Editing a nanobody against a staphylococcal lipoprotein

The target was the NDxxF motif lipoprotein of Staphylococcus auricularis: MKFRMIAVPVLALGVLAAGCNDNEEVEGDEDTQAEQSQQSASSQTAKLPNKVFHSDKENQNLTESDMKKSIKTYLDTDEKINRVINPYLDKLDEEEDHDKKEEKAFKKAEDLLDENDENFENYIENNQVPEGYQKYSNKISEYISSAHEYEEDVLDMYEKYSDGETPSKADLDKLHEKDDIVNGREQEKIEKFLDEKGIETINFQK

The starting nanobody, numbered sequentially along the chain like the target, was: EVQLVESGGGLVQAGGSLRLSCVASGIPSDNYAVAWYRQPPGNERDWVATIFGDGPNYADSVKGRFTVSRDNAKNTLYLQMNSLEPEDTATYYCWDILNGIWGQGTLVTVSS

Co-folded model of the target and the binder:
Amino acid sequence: MKFRMIAVPVLALGVLAAGCNDNEEVEGDEDTQAEQSQQSASSQTAKLPNKVFHSDKENQNLTESDMKKSIKTYLDTDEKINRVINPYLDKLDEEEDHDKKEEKAFKKAEDLLDENDENFENYIENNQVPEGYQKYSNKISEYISSAHEYEEDVLDMYEKYSDGETPSKADLDKLHEKDDIVNGREQEKIEKFLDEKGIETINFQK
Amino acid sequence: EVQLVESGGGLVQAGGSLRLSCVASGIPSDNYAVAWYRQPPGNERDWVATIFGDGPNYADSVKGRFTVSRDNAKNTLYLQMNSLEPEDTATYYCWDILNGIWGQGTLVTVSS
């Protein structure tokens, strides 16, 4: 819910960006055939996916169809995992304790995020990506991984400053190291690429 | 969906005051961590103030002149800026630390 919303309105038009999101559900998530309905509406019962993006392909010339499916799977998986993570993070602002079940689910979710990111990065590095996909496959991988790095840095800051002291300038500056990678302008470029290629995803929905 | 909208910027003479607002929506907590930043024309974004934990805390350049406050009933953060100097000219942003969300900014121009 929240960290996926790092993108802010990029254009300072007189008209509001309006969030551009009416929560229309993407029907294309085939992870479970029973999940046809409003996936965002099930956020209070979000479940971790059983598996993350994976491919055994190595040293292959990937087809355009392969890349479309792989990008969709990577992004949809990322979003499904974040739907479990985001409520956990919301409790940090609320100063609520997490129970052991929540801690275990959060740790599992973080492990799955890392695995999803690593698997996709290796996939595009170890294969020949089709024409027109290399730049934005790299950008998607870097964007998503950098958003997770931001999350980790925020968690470290909350733990380090759990006594209630204000974070140092150095710790705040660290949170901005990826600002040129993860922002609304870069997200808009990724969304335009996905639209150009006809890749539908539940990720980046506002 | 988390959104932040800054307002209250404008043109003011040196020695004057302005109050900036940052209206938040989609945040489930009354204690959300927020910072104010500013970006002078042609320069990098600089930290101004933070509300986190027992905060607030301020950059040395604004301490004693700027005050942050929160109105939870309105989901609004304020930056009261007094004794403004030309060096305070910048676009001012609020930033939600947990969610990594910036507002669009509001321009403050301090004329001599």

All structures and effects on binding described here were computed, and none was measured.

The first mutant carried D30S in the nanobody's CDR1, and its predicted binding was greatly reduced. D30 had made no steady contact with the target, yet with serine there the complex could not be modelled with confidence. The contacts did not explain the loss.

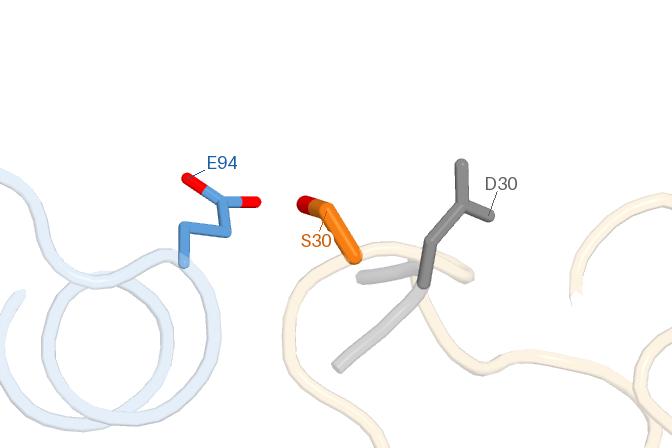
D30S overlaid on the parent's pose near target E94, with the old side chain gray, the new one orange and target residues blue. In every panel, a dashed line is a polar contact in that particular model; the description keeps to bonds found in a majority of the models.

F52S, in CDR2, was predicted to be very damaging. The phenylalanine had rested against target M157, Y158, Y161 and P167, and the mutant had no reliable pose. Serine is small and polar, so it probably left this largely hydrophobic patch uncovered.

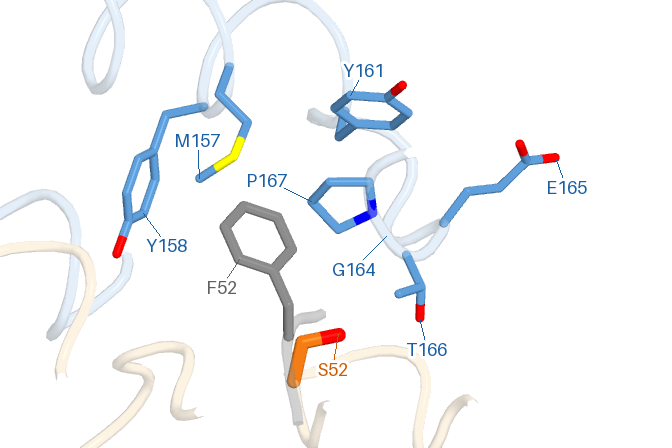
F52S overlaid on the parent's pose, with target M157, Y158, Y161 and P167.

The CDR1 edit N31Y gave a much poorer predicted binder. The asparagine had only grazed target D93, and no dependable complex emerged with tyrosine. The large ring may have crowded the loop, though so faint a contact offered little evidence.

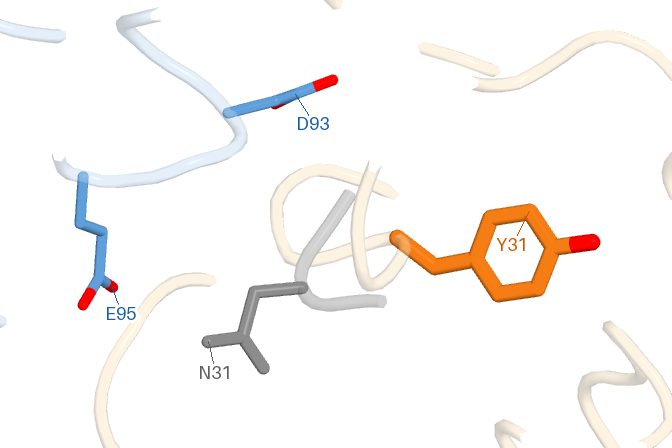
N31Y overlaid on the parent's pose beside target D93 and E95.

With L98F in CDR3, predicted affinity was far lower. The leucine had packed against L89 and D93 on a target helix, whereas the mutant's placement was uncertain. Both side chains are hydrophobic, which suggested that shape mattered and that a broad, flat ring fitted poorly.

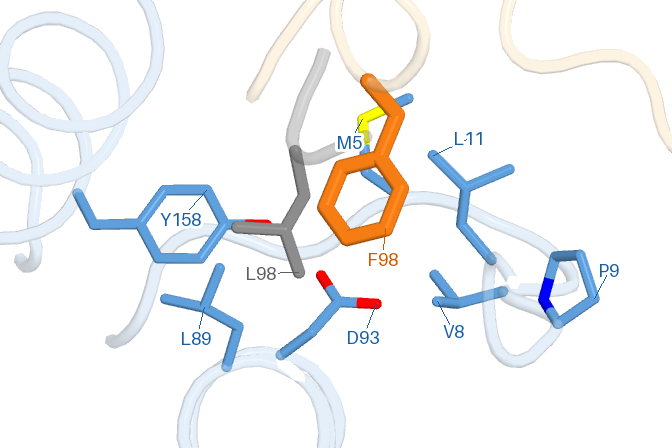
L98F with target L89, D93 and Y158.

T50E, in CDR2, was predicted to weaken binding severely. The threonine had lightly touched target L172, and the mutant found no convincing pose. A charged group is costly to bury beside a leucine, which may have been the difficulty.

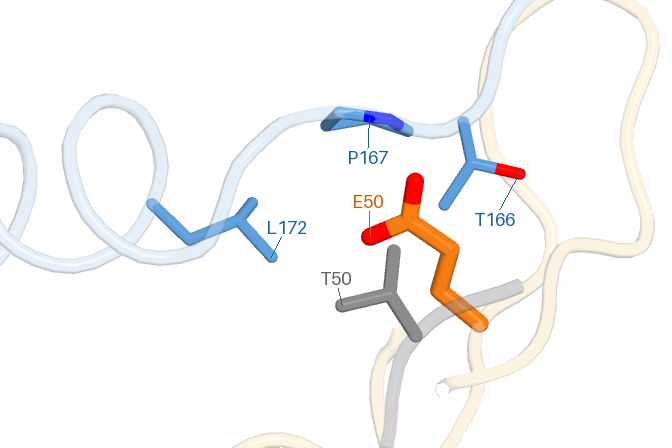
T50E near target T166, P167 and L172.

For G53E, also in CDR2, predicted binding was sharply reduced. The glycine had just reached G164 in a target loop, and with glutamate the binding mode was unresolved. Either the added bulk or the charge could have been responsible.

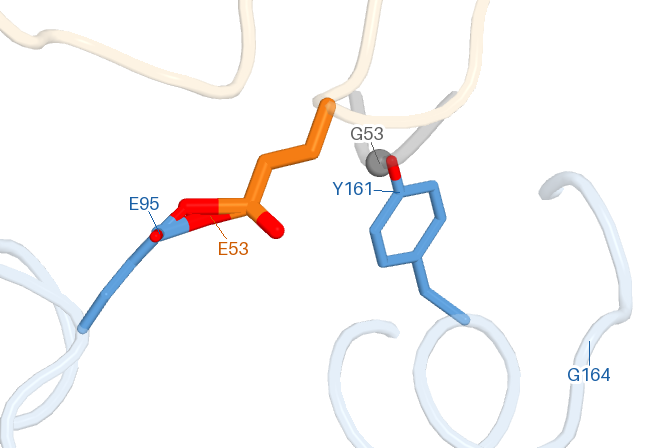
G53E with target E95, Y161 and G164.

G53L was likewise a far poorer predicted binder. The faint contact with target G164 again gave way to an uncertain pose. Since leucine is neutral, charge could not explain both results. More likely, the site lacked room for a large side chain, or the loop needed a backbone shape that glycine adopts easily.

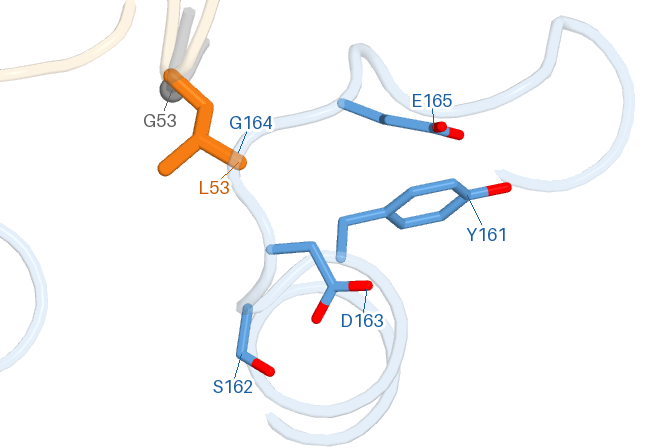
G53L overlaid on the parent's pose beside target Y161 through E165.

N99Y, in CDR3, was predicted to strengthen binding. The asparagine had leaned on target K2, while the tyrosine formed a hydrogen bond with target D90, an acid well suited to accept one from a hydroxyl group. The pose shifted too, so that nanobody W47 packed against target K169 and nanobody G55 made a backbone hydrogen bond to target T166. The gain may therefore have been spread across the interface. This mutant became the parent sequence.

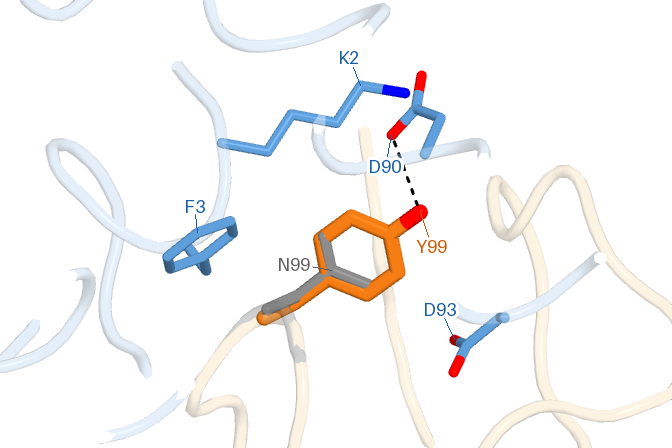
N99Y with target K2, F3, D90 and D93.

The CDR1 edit Y32R left predicted binding essentially unchanged. Like the tyrosine, the arginine only brushed target D93, and its positive charge found no salt bridge. As the pose moved, nanobody P28 lost its packing on target D90, and nanobody S29 its packing and hydrogen bond with target D93. The edit was not kept.

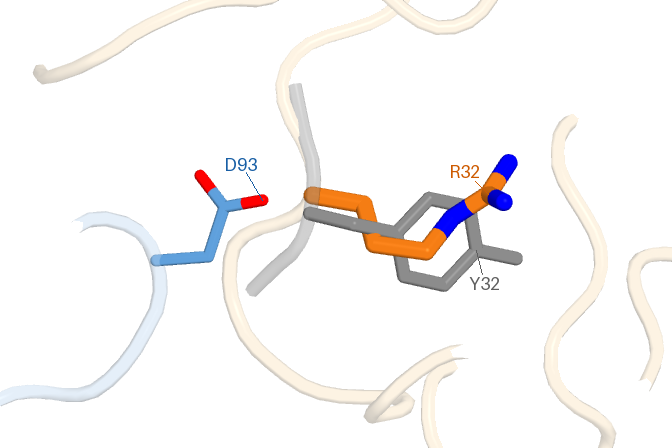
Y32R beside target D93.

Predicted affinity was much lower with F52Y. The tyrosine still lay against target Y158 and Y161 but no longer against M157 or P167. In the shifted pose, the backbone hydrogen bonds from nanobody D54 and G55 to target G164 and T166 were also lost. Taken with F52S, this suggested that the patch suited a wholly nonpolar ring, with little allowance for even an added hydroxyl.

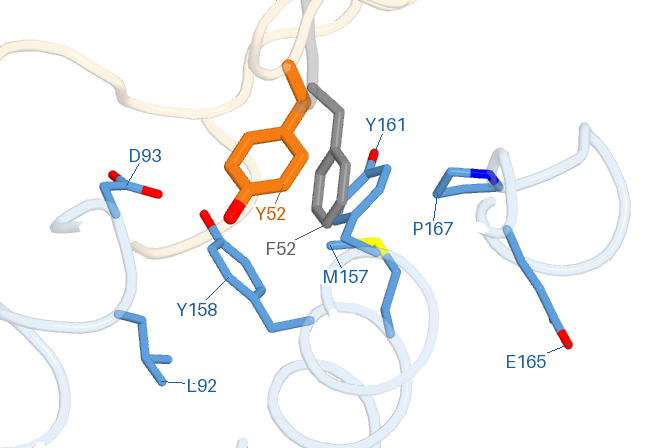
F52Y with target M157, Y158, Y161 and P167.

D30S, now made in the parent sequence containing Y99, was predicted to be tolerated. Where the aspartate had no steady partner, the serine hydrogen-bonded to the backbone of target D93. The pose adjusted, bringing nanobody Y32 against target E95 and Y158 and nanobody A33 against Y158, but breaking the bond between nanobody D54 and target G164. With no net gain, the edit was not carried forward. Its effect evidently depended on the background, perhaps because Y99 had made the complex less fragile.

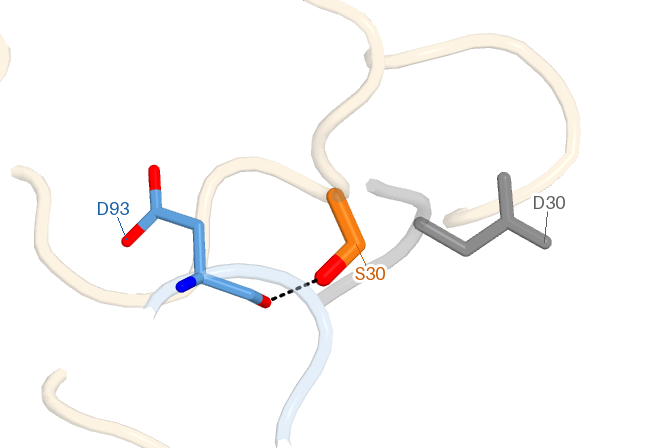
D30S beside target D93.

G100E, in CDR3, was predicted to weaken binding greatly. The glycine had sat at the edge of target Y150, and the mutant could not be placed with any certainty. Glutamate may have been too large for this spot, or may have been repelled by the neighboring target E151.

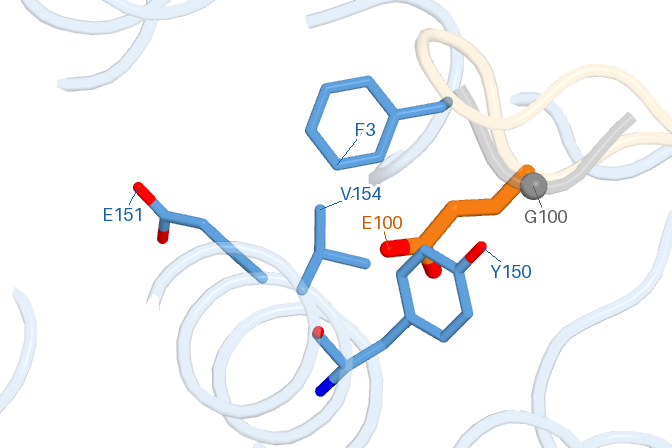
G100E overlaid on the parent's pose near target Y150, E151 and V154.

Predicted binding was heavily reduced by A33Y in CDR1. The alanine had barely reached target D93 and Y158, whereas the tyrosine packed against Y158. The pose moved, and although nanobody P28 gained contact with target E94, nanobody S29 lost its packing and hydrogen bond with target D93. The ring may have displaced the loop, at a cost that its own new contact did not repay.

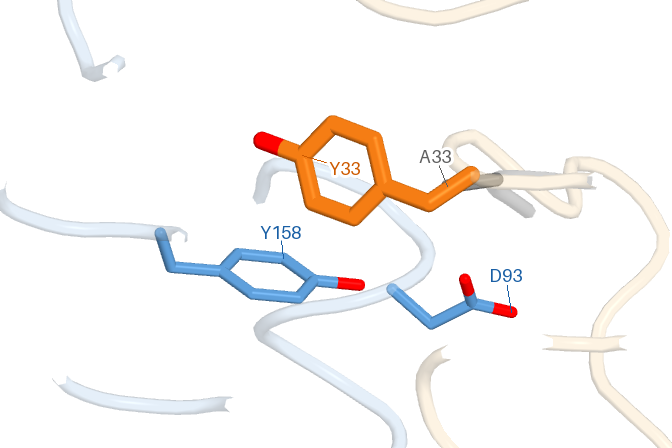
A33Y with target D93 and Y158.

The CDR2 edit P56T produced a better predicted binder. The proline had no lasting contact, and the threonine only skimmed target T166. The larger changes came elsewhere as the pose shifted. Nanobody P28 and Y32 packed against target E94 and E95 respectively, and nanobody S29 traded its hydrogen bond with the backbone of target D93 for one with the side chain. Meanwhile, the backbone bonds from nanobody D54 and G55 to the target loop disappeared. Removing a rigid proline may have let the nanobody settle differently. This mutant, carrying both N99Y and P56T, became the parent sequence.

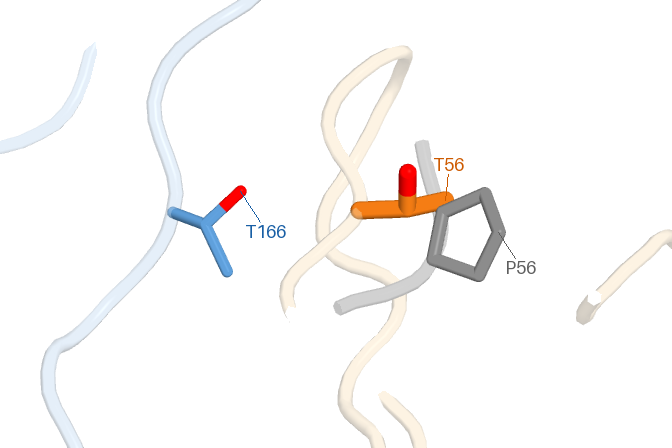
P56T beside target T166.

N57L, next door in CDR2, was predicted to be highly damaging. Leucine packed against target T166 as the asparagine had, while nanobody I97 in CDR3 lost contact with target V154. A polar side chain may suit this stretch of loop better, but the contacts gave no clear reason for so large a drop.

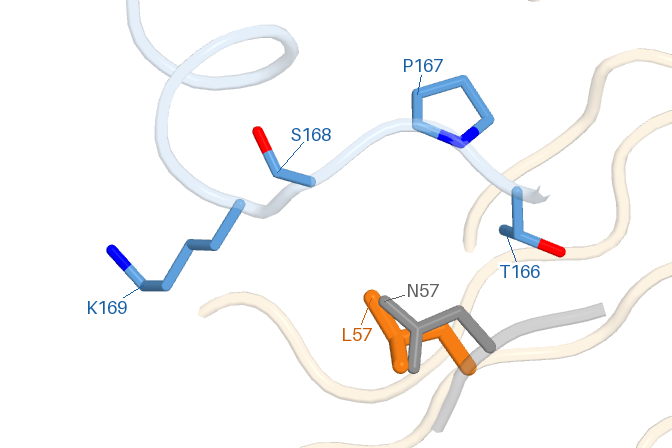
N57L with target T166, P167, S168 and K169.

With D30G, predicted affinity stayed about the same. In this parent sequence the aspartate lay close to the like charge of target E95, and the glycine merely grazed target D93. Removing the apparent repulsion brought no benefit, so it was probably mild. D30 was retained.

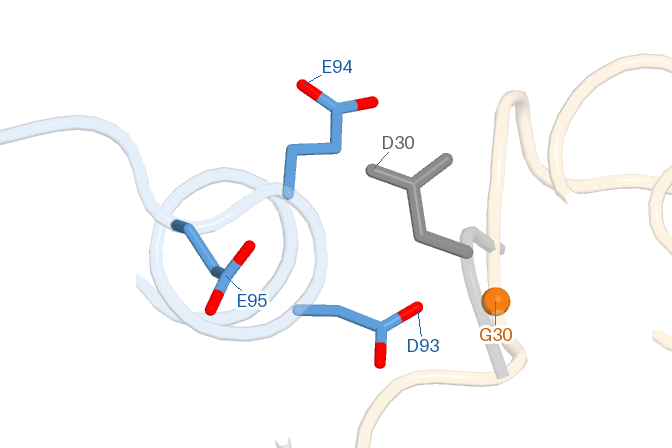
D30G near target D93, E94 and E95.

Y99H was predicted to be tolerated. The hydrogen bond to target D90 was lost, and in a shifted pose the histidine made only glancing contacts with target I6, V8, P9 and D93. That bond was thus apparently dispensable in this background, and an aromatic ring may have been what both residues offered. The parent sequence kept its tyrosine.

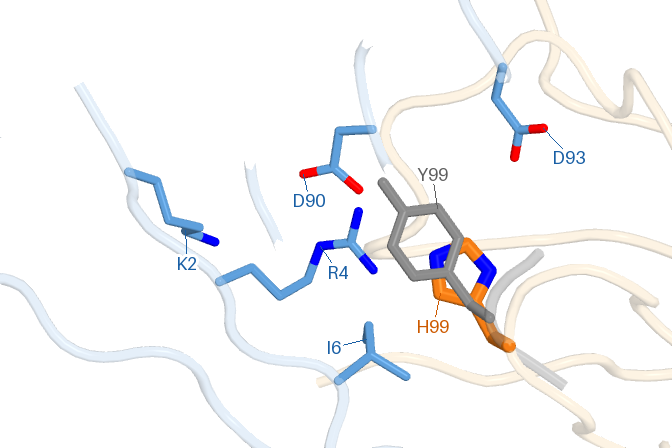
Y99H with target K2, R4, I6, D90 and D93.

The best design overall combined N99Y and P56T. It was a far better predicted binder than the starting nanobody, and its interface was modelled with confidence.

Its sequence was: EVQLVESGGGLVQAGGSLRLSCVASGIPSDNYAVAWYRQPPGNERDWVATIFGDGTNYADSVKGRFTVSRDNAKNTLYLQMNSLEPEDTATYYCWDILYGIWGQGTLVTVSS

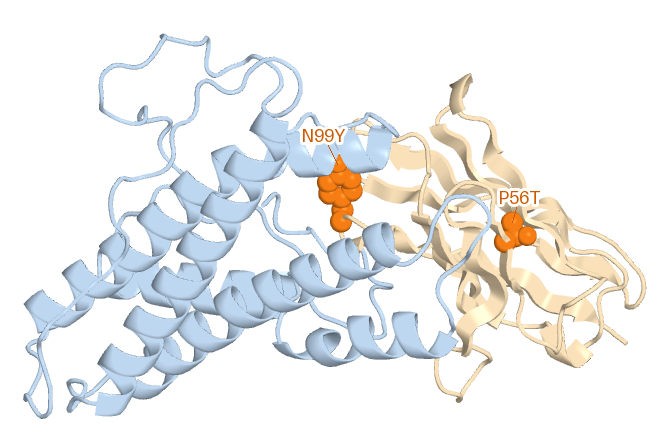
The final complex, with the target pale blue, the nanobody pale orange and the side chains that differ from the start as orange spheres.

For this target, the predictions favored hydrophobic side chains of closely matched shape. Nanobody F52 covered target M157, Y158, Y161, T166 and P167, and nanobody L98 lay against target L89, D93 and Y158. Neither accepted the replacements tried. Nanobody Y37, W47, W95, I97 and W102 together met target Y150, V154, K169, L172, L175 and H176, although these positions were never edited and their importance was inferred from contacts alone. Along the acidic stretch from target D90 to E95, the hydroxyl groups of nanobody S29 and Y99 supplied hydrogen bonds.

In the nanobody, the predictions also favored an aromatic residue at position 99, threonine over proline at 56, asparagine over leucine at 57, and glycine at 53 and 100. Positions 30 and 32 were forgiving once Y99 was present. They disfavored glutamate at 50, 53 and 100, and added bulk at 31, 33, 53 and 98. A residue that scarcely touched the target was often a poor place for a larger side chain.